Reading an antibody interface, one round at a time

The starting design is an antibody Fv, a heavy-chain and light-chain pair, aimed at an HTH lysR-type domain-containing protein from Pseudomonadota. Domains of this family typically bind DNA. Each change is judged by computation, from how well a structure prediction model rates the interface; the structures are computed too, and nothing here is measured.

Target sequence: MMAGRFPPLSTLRAFEAAARHLSFTQAAAELFMTQAAINHQIKTLEEWLGLKLFRQMNRRQLLTDKGQAYMAPIQDAL
Starting design: VH: EVQLVESGGGLVQPGGSLRLSCAASGYTISHYWINWVRQAPGKGLEWVGDIQPYEGITNYNQNFKDRFTISRDKSKNTAYLQMNSLRAEDTAVYYCARLKIDDDGLIALAYWGQGTLVTVSS VL: DIQMTQSPSSLSASVGDRVTITCRASESVSEDDEDYLNWFQQKPGKAPKLLIYSASSLQSGVPSRFSGSGSGTDFTLTISSLQPEDFATYYCHQVYNIIQAFGQGTKVEIK

Co-folded model of the target and the binder:
């Protein structure tokens, strides 16, 4: 169902884990998913919000300030 | 209104220890990169180290790694710089600064406190 | 670790002059057409203020007489027409490496 009223719960869980670790690999391990699946979930959430939540630099994942702002509401919803 | 306020500076004898505080208001300090930067009188800026959001992994300028420790306390919304085995050359103004990361290319220390002076002298 | 070297260490100039400050990194601070090099202004007794990010992007509220250029290892800050309020020390700063670094600074004095 593509009603678009709320982002899928799985995208929120992927974001919360990836933001805590600043690592898609570690989020994948925590959630028993592949790194590719985590990346897909994050991109789906970013498209839903119309915002970038992560930036990659020098092999690191950095959480944007907008990503930081969404962390608390997302953690509360979970 | 985002604000960072350093405190805990003062006079200390060589070999002594001092803990600096960086109190945040307007945001949760553990959700951001918090940096320590120092400046000796009449000298340039020197990056000391930082602490990563959430998991709190720390990174240090090699010159300080054995003597300085960065930490934070979520309940007090405060970051700390613990300085041990202090020397005269550690005399400086110590700033805390927050890294800003946005989606238009900005990655920079955009938010600074006003600094706290540490004087290491007999 | 990446060393940052600025030139000159100090300069004197008159109001209205064009001022150029260079910054050289010991290794590239650029990746995928992005430059992880910032410029700061610091006046005596004050905390540093961000002027330029990403080598050439002007921070909000910074006058357009300030500009930045360069990529890789070589960067330049230019003040096109020096004003009395531009008397300050200027620092380049790299955020590419997890171990960050500032240049040693360039003091600009008004004649």
């Amino acid at each position: 169902m593509m009603a678009g009223r709320f982002p899928p719960l799985s995208t929120l869980r992927a974001f919360e884990a990836a933001a805590r670790h600043l690592s898609f690999t570690q989020a994948a391990a925590e959630l028993f998913m592949t790194q590719a699946a985590i990346n897909h979930q994050i991109k789906t959430l970013e498209e839903w919000l119309g915002l970038k939540l992560f930036r990659q630099m020098n092999r690191r994942q950095l959480l944007t300030d907008k990503g930081q702002a969404y962390m608390a509401p997302i953690q509360d919803a979970l | 209104e985002v604000q960072l306020v350093e405190s805990g500076g003062g006079l200390v004898q060589p070999g002594g220890s001092l803990r600096l505080s960086c109190a945040a208001s307007g945001y949760t300090i553990s959700h951001y990169w918090i940096n320590w930067v120092r400046q000796a009188p009449g000298k340039g800026l020197e990056w000391v180290g930082d602490i990563q959001p959430y998991e709190g992994i720390t990174n240090y300028n090699q010159n300080f790694k054995d003597r300085f420790t960065i930490s934070r306390d979520k309940s007090k919304n405060t970051a700390y710089l613990q300085m041990n085995s202090l020397r005269a050359e550690d005399t400086a103004v110590y700033y805390c600064a927050r890294l800003k990361i946005d989606d238009d290319g900005l990655i920079a220390l955009a938010y600074w406190g006003q600094g706290t002076l540490v004087t290491v002298s007999s | 670790d990446i060393q940052m070297t600025q030139s000159p260490s100090s300069l004197s100039a008159s109001v209205g002059d064009r001022v150029t400050i260079t910054c050289r990194a010991s290794e590239s601070v650029s990746e995928d057409d992005e430059d992880y090099l910032n410029w700061f202004q610091q006046k005596p007794g004050k905390a540093p203020k961000l002027l330029i990010y990403s080598a050439s992007s002007l921070q909000s509220g910074v006058p357009s007489r300030f500009s930045g250029s360069g990529s890789g290892t070589d960067f330049t800050l230019t003040i096109s027409s020096l004003q009395p309020e531009d008397f300050a020390t200027y620092y380049c700063h790299q955020v590419y490496n997890i171990i960050q670094a500032f240049g040693q600074g360039t003091k600009v004095e008004i004649k």

Numbering runs sequentially along each chain. The heavy chain covers most of the site. Its Tyr54 and Glu55 sit near target Arg20, with Glu55 also bonded to target His21, while Trp33 and Gln52 rest against target Leu22. In CDR-H3, Arg98 forms a salt bridge with target Asp65, and Ile101 lies against target Leu62 and Thr64 while its backbone pairs with Asp65. The light chain holds the other edge: Glu34 forms a salt bridge with target Arg55, and Tyr36 and Tyr96 cover target Met57.

Round 1. What does one extra carbon do in heavy-chain CDR-H3, when D102E is made? Asp102 hydrogen-bonds to target Arg55 through its backbone, and its side chain has no listed partner. Prediction: the substitution is superior by the score, and it joins the parent sequence. Glu102 keeps the backbone bond and gains a salt bridge with target Lys66, though it also sits near the like charge of target Asp65. The longer acid probably helps by reaching Lys66.

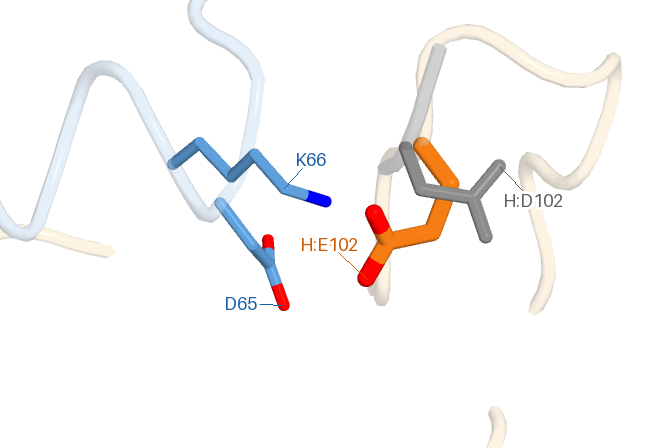
Close-up of heavy-chain D102E, with the old side chain gray, the new one orange, and target Asp65 and Lys66 blue. Throughout, dashed lines are the polar contacts of just the one model drawn; the text follows the consensus of the predictions, so the two can differ.

Round 2. How does the heavy chain respond to Y32N, L99F and I101V together? Tyr32 rests on target Gln68, Leu99 only grazes target Asp65, and Ile101 covers target Leu62 and Thr64. Prediction: the trio is strongly deleterious, so the parent sequence stands. Asn32 now bonds to the backbone of target Leu63, and Val101 keeps its neighbors and adds target Arg55 and Leu63. Elsewhere, heavy-chain Pro53 leaves target Leu22 and Tyr54 leaves target Met71. With contacts both won and lost, the interface does not clearly explain so large a drop.

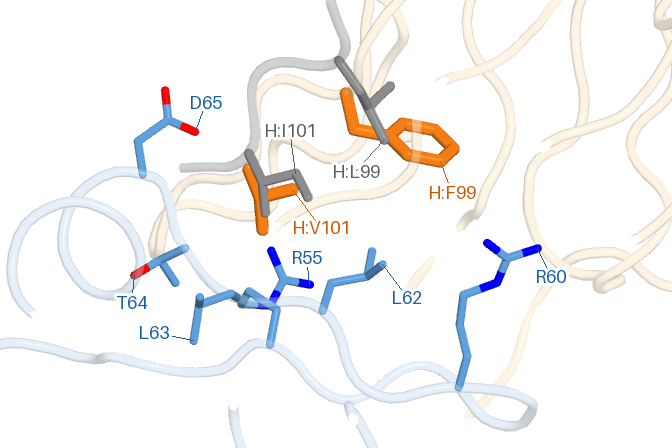
Close-up of heavy-chain I101V and L99F, with target Arg55, Arg60, Leu62, Leu63, Thr64 and Asp65.

Round 3. What follows from H31F and Q52Y in the heavy chain plus I98T in the light chain? His31 hydrogen-bonds to target Gln68, Gln52 touches target Leu22, and light-chain Ile98 lies on target Arg60. Prediction: the set is expected to help, and all three substitutions enter the parent sequence. Phe31 reaches target Met71 as well as Gln68, Tyr52 keeps Leu22 and bonds to the backbone of target Ala19, and Thr98 bonds to Arg60. A plausible reason is that aromatic rings suit the nonpolar patches while the new polar groups find partners, but the three effects cannot be separated.

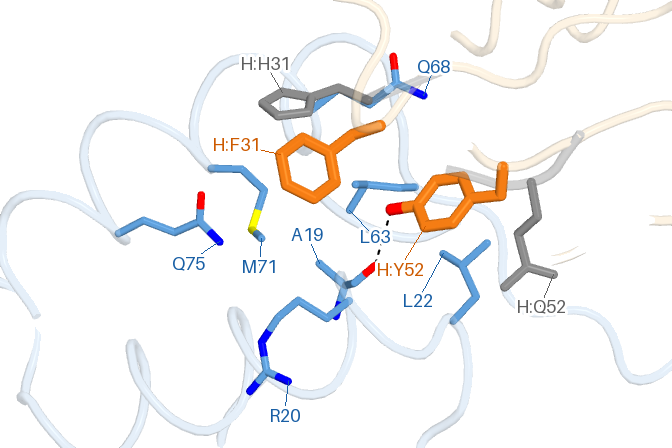
Close-up of heavy-chain H31F and Q52Y, with target Ala19, Arg20, Leu22, Leu63, Gln68, Met71 and Gln75.

Round 4. Can CDR-H3 of the heavy chain take L99Y, E102H and I107D at once? Leu99 lies at the margin near target Asp65, Glu102 holds target Arg55 through its backbone, and Ile107 rests on target Arg55 and Leu62. Prediction: the combination is far inferior by the score, and the parent sequence is unchanged. The model finds no placement it trusts for this variant, so there are no new contacts to read, and the cause stays open among the three.

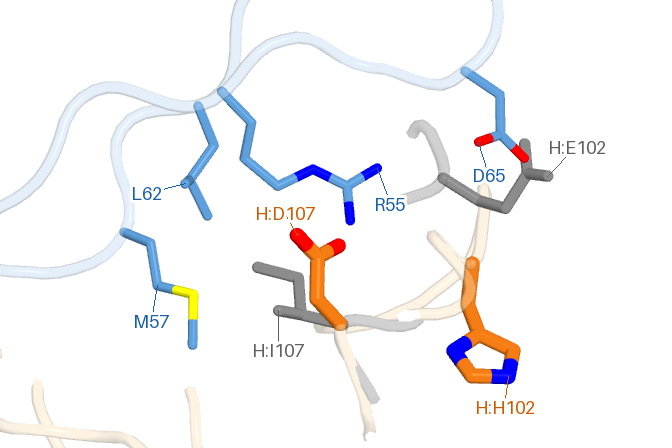
Close-up of heavy-chain I107D and E102H, with target Arg55, Met57, Leu62 and Asp65.

Round 5. Does it matter if heavy-chain Gly105 gains a side chain, through G105T alone? Gly105 sits at the fringe of the interface, in slight contact with target Arg55. Prediction: the substitution is neutral, and the parent sequence keeps Gly105. Thr105 touches Arg55 just as lightly, while heavy-chain Ile107 loses its contact with target Leu62. The likely reason is that this position has little to do with the target either way.

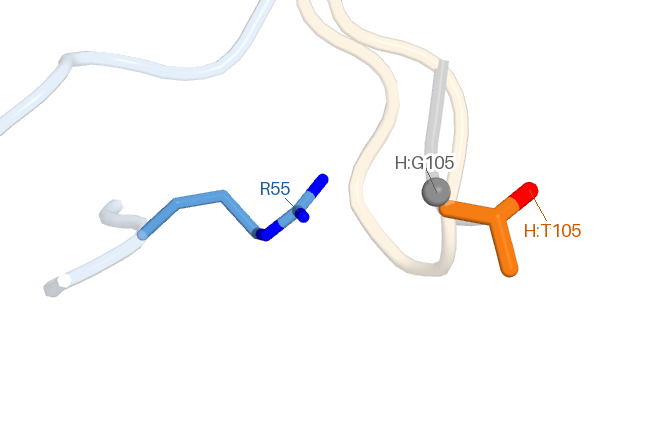
Close-up of heavy-chain G105T, with target Arg55.

Round 6. What if G105T returns alongside Y32H and D103E, all in the heavy chain? Tyr32 rests on target Gln68, Asp103 on target Lys52, and Gly105 stays at the fringe. Prediction: the trio is superior by the score, and all three substitutions join the parent sequence. His32 now hydrogen-bonds to Gln68, and Glu103 bonds to the backbone of Lys52 and reaches target Lys66. Heavy-chain Arg98 gives up its salt bridge with target Asp65. Since G105T alone is neutral, the gain more likely involves the other two, perhaps through an acid placed between two lysines, but neither is tested alone.

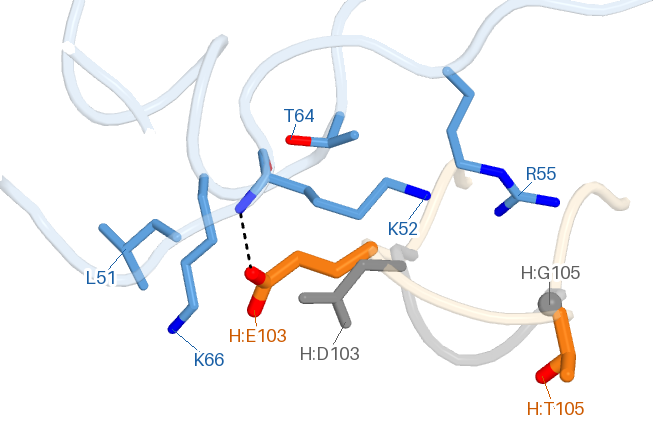
Close-up of heavy-chain D103E and G105T, with target Leu51, Lys52, Arg55, Thr64 and Lys66.

Round 7. How do F31I, Y52R and T105V fare together in the heavy chain? Phe31 covers target Leu63, Gln68 and Met71, Tyr52 touches target Leu22 and bonds to the backbone of target Ala19, and Thr105 is marginal. Prediction: these substitutions are expected to hurt badly, and the parent sequence holds. Arg52 keeps both of Tyr52's contacts, but Ile31 retains only a faint touch on Gln68. Heavy-chain His32 loses its bond to Gln68, and Glu55 loses target His21. The smaller side chain at 31 may uncover the nonpolar patch, although Y52R shares the blame.

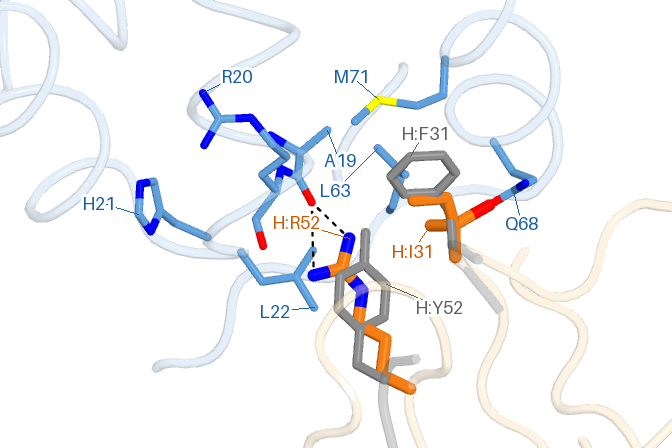
Close-up of heavy-chain Y52R and F31I, with target Ala19, Arg20, His21, Leu22, Leu63, Gln68 and Met71.

Round 8. What happens when charge is reversed with heavy-chain E103K, accompanied by heavy-chain L106K and light-chain N97I? Glu103 serves target Lys52 and Lys66, Leu106 is peripheral, and light-chain Asn97 hydrogen-bonds to target Asn58 and, by its backbone, to target Arg60. Prediction: the result is far inferior by the score, with no change to the parent sequence. Lys103 leaves both lysines, Lys106 finds no lasting partner, and Ile97 drops its two bonds. Like charges repelling near Lys52 and Lys66 are a likely contributor, but not an isolated one.

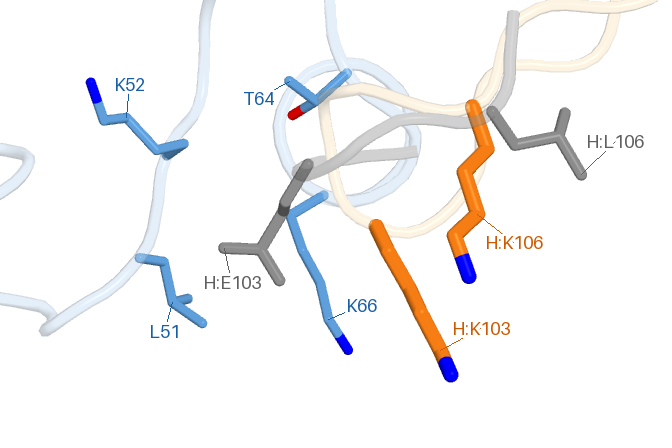
Close-up of heavy-chain E103K and L106K, with target Leu51, Lys52, Thr64 and Lys66.

Round 9. Would valine serve at three heavy-chain positions, through F31V, I101V and E102V? Phe31 covers target Leu63, Gln68 and Met71; Ile101 lies on target Leu62, Leu63 and Thr64; Glu102 holds target Arg55 by its backbone. Prediction: the trio is deleterious, though less drastically than the previous set, and it is not carried forward. Val31 loses Met71, Val101 loses Leu63, and Val102 keeps its backbone bond. Light-chain Tyr96 also lets go of target Asn58. Smaller nonpolar side chains probably cover less of the patch.

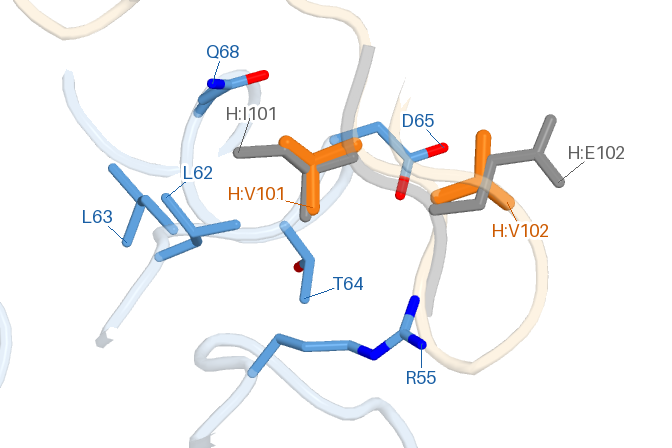
Close-up of heavy-chain I101V and E102V, with target Arg55, Leu62, Leu63, Thr64, Asp65 and Gln68.

Round 10. What becomes of the heavy chain with Y54Q, E55F and I101N? Tyr54 lies on target Arg20 and bonds to target Gln75, Glu55 engages Arg20 and target His21, and Ile101 covers target Leu62, Leu63 and Thr64. Prediction: a large loss is expected, and the parent sequence remains. The model cannot settle on a reliable arrangement, so there are no new contacts to compare. Removing the acid beside Arg20 and placing a polar group against leucines are both plausible causes.

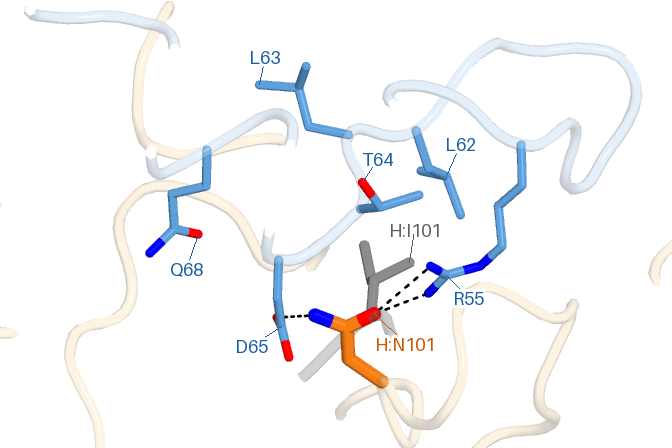
Close-up of heavy-chain I101N, with target Arg55, Leu62, Leu63, Thr64, Asp65 and Gln68.

Round 11. Do I57E and I101H in the heavy chain, with E31D in the light chain, suit the site? Ile57 brushes target His21 and Leu22, Ile101 fills its leucine patch, and light-chain Glu31 touches target Met57 and bonds to the backbone of target Asn58. Prediction: the set is strongly deleterious and goes no further. His101 keeps its neighbors and even bonds to the backbone of target Leu63. Asp31, however, loses the Asn58 bond, and light-chain Val95 and Tyr96 lose their backbone bonds to target Arg60. The shorter acid may fall short, but the source of the loss is unresolved.

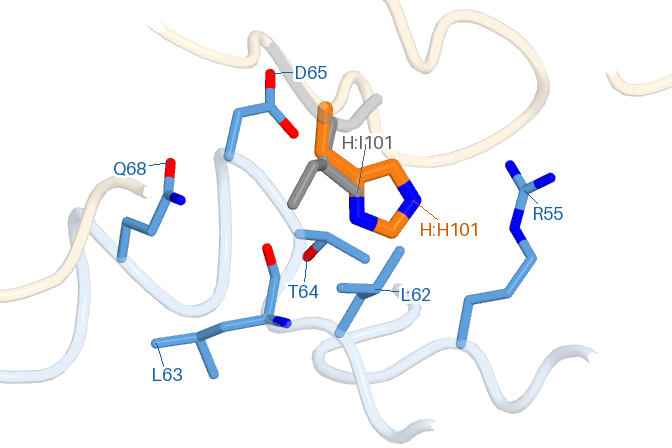
Close-up of heavy-chain I101H, with target Arg55, Leu62, Leu63, Thr64, Asp65 and Gln68.

Round 12. What do Y52I, E55S and L106D do to the heavy chain? Tyr52 touches target Leu22 and bonds to the backbone of target Ala19, Glu55 engages target Arg20 and His21, and Leu106 is marginal. Prediction: the trio is far inferior by the score, leaving the parent sequence in place. Ile52 keeps Leu22 but not Ala19, Ser55 keeps only Arg20, and heavy-chain Phe31 loses target Gln68 and Met71. The loss of polar partners at 52 and 55 fits the drop, without showing which matters more.

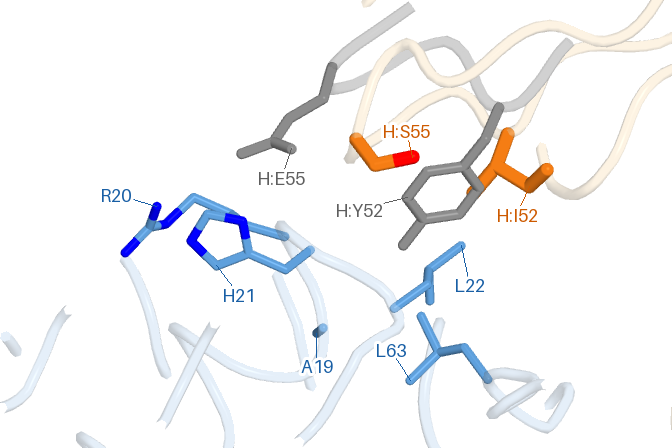
Close-up of heavy-chain E55S and Y52I, with target Ala19, Arg20, His21, Leu22 and Leu63.

Round 13. Can ring or bulk stand in for polar groups, with Y52F and E103W in the heavy chain and Y36L in the light chain? Tyr52 bonds to the backbone of target Ala19, Glu103 serves target Lys52 and Lys66, and light-chain Tyr36 covers target Met57. Prediction: the swap is expected to hurt severely, and the parent sequence persists. Phe52 still rests on target Leu22 but lacks the Ala19 bond, Trp103 trades Lys66 for target Thr64, and Leu36 stays on Met57. Lost polar and charged contacts are the likeliest explanation.

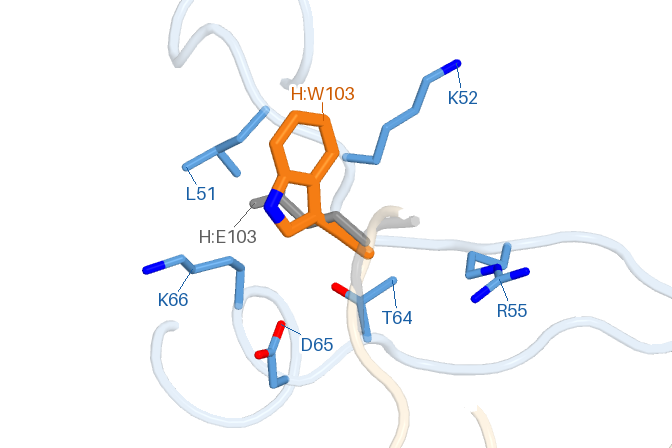
Close-up of heavy-chain E103W, with target Leu51, Lys52, Arg55, Thr64, Asp65 and Lys66.

Round 14. How about Y52R and I101F in the heavy chain with Y36F in the light chain? Tyr52 works at target Ala19 and Leu22, Ile101 at target Leu62, Leu63 and Thr64, and light-chain Tyr36 at target Met57. Prediction: the combination is strongly deleterious, and the parent sequence is kept. Again no trustworthy placement emerges, so the contacts offer no explanation. The larger Phe101 may crowd a space that suits isoleucine, but that is only a guess.

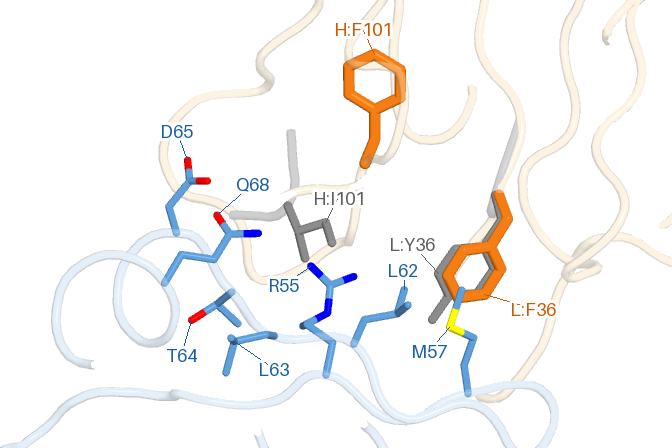
Close-up of heavy-chain I101F and light-chain Y36F, laid onto the earlier design's pose, with target Arg55, Met57, Leu62, Leu63, Thr64, Asp65 and Gln68.

Round 15. Is one positive charge as good as another, when heavy-chain K100R comes with heavy-chain I101N and light-chain V95F? Lys100 forms a salt bridge with target Asp65, Ile101 covers target Leu62, Leu63 and Thr64, and light-chain Val95 bonds to target Arg60 by its backbone. Prediction: the set is far inferior by the score, so nothing is adopted. Arg100 loses Asp65, Asn101 keeps Thr64 and bonds to the backbone of Leu63, and Phe95 moves to target Met57. Polar Asn101 probably suits the leucines poorly, though the lost salt bridge may count as much.

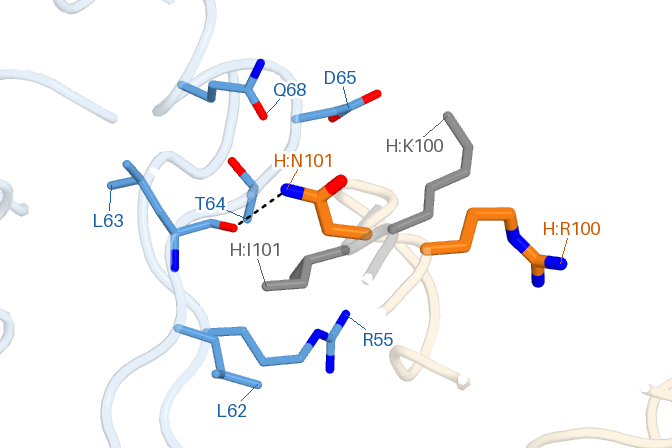
Close-up of heavy-chain I101N and K100R, with target Arg55, Leu62, Leu63, Thr64, Asp65 and Gln68.

Round 16. What if a large side chain is cut back, with Y54A and I34M in the heavy chain and T98I in the light chain? Tyr54 rests on target Arg20 and bonds to target Gln75, Ile34 has no steady target contact, and light-chain Thr98 bonds to target Arg60. Prediction: the trio is neutral, and the parent sequence stays as it is. Ala54 only skims Arg20, Met34 remains out of contact, and Ile98 lies against Arg60. Tyr54 may therefore contribute little, unless a partner substitution offsets its loss.

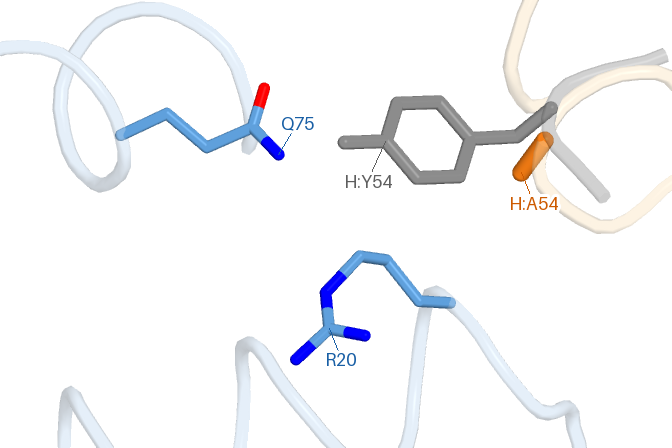
Close-up of heavy-chain Y54A, with target Arg20 and Gln75.

Round 17. Does trimming one carbon matter in heavy-chain I107V, made alone? Ile107 rests on target Arg55. Prediction: the substitution is neutral and is not adopted. Val107 touches target Leu62 instead, and light-chain Glu31 loses its contact with target Met57. The two side chains are both nonpolar and similar in size, which probably explains the small effect.

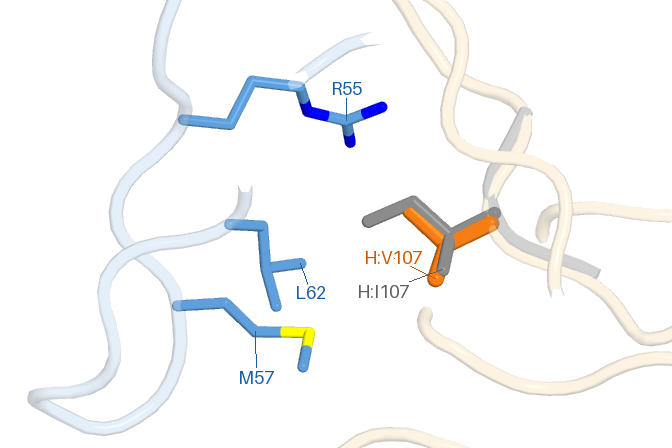
Close-up of heavy-chain I107V, with target Arg55, Met57 and Leu62.

The overall best is the parent sequence left by round 6, predicted to be far superior to the starting design.

Final design: VH: EVQLVESGGGLVQPGGSLRLSCAASGYTISFHWINWVRQAPGKGLEWVGDIYPYEGITNYNQNFKDRFTISRDKSKNTAYLQMNSLRAEDTAVYYCARLKIEEDTLIALAYWGQGTLVTVSS VL: DIQMTQSPSSLSASVGDRVTITCRASESVSEDDEDYLNWFQQKPGKAPKLLIYSASSLQSGVPSRFSGSGSGTDFTLTISSLQPEDFATYYCHQVYNTIQAFGQGTKVEIK

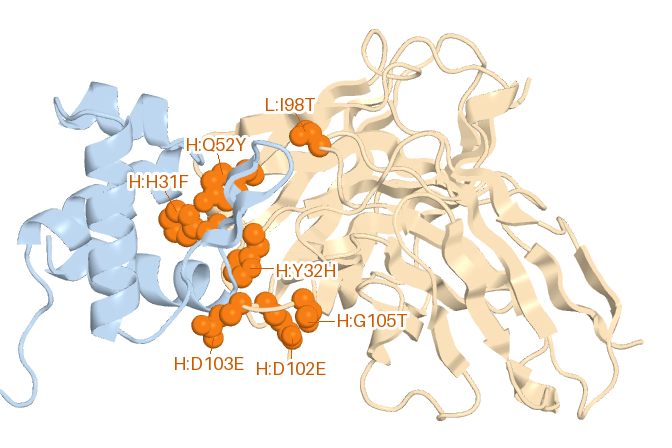
The whole final complex, with the target pale blue, the binder pale orange, and the side chains that differ from the start shown as orange spheres.

What does this target want from a binder? The predictions favor a heavy chain with Phe31 over target Leu63 and Met71, His32 at target Gln68, and Tyr52 offering both a ring to target Leu22 and a polar group to the backbone of target Ala19. Ile101 belongs against target Leu62 and Leu63: valine, asparagine, histidine and phenylalanine all appear there only in losing groups. Acids suit 55, near target Arg20 and His21, and 103, near target Lys52 and Lys66. Glu102 has the clearest support, since D102E improves the score alone. Lys100 is best kept for target Asp65.

On the light chain, the predictions favor keeping Glu31, Tyr36 and Asn97 by target Met57 and Asn58. Heavy-chain 105 and 107 tolerate the small changes tried alone, and heavy-chain 54 and light-chain 98 look flexible within one neutral group. What to avoid is lysine at heavy-chain 103, polar side chains at 101, and loss of the acid at 55. Most of these warnings come from substitutions made together, so they are leanings, not proofs.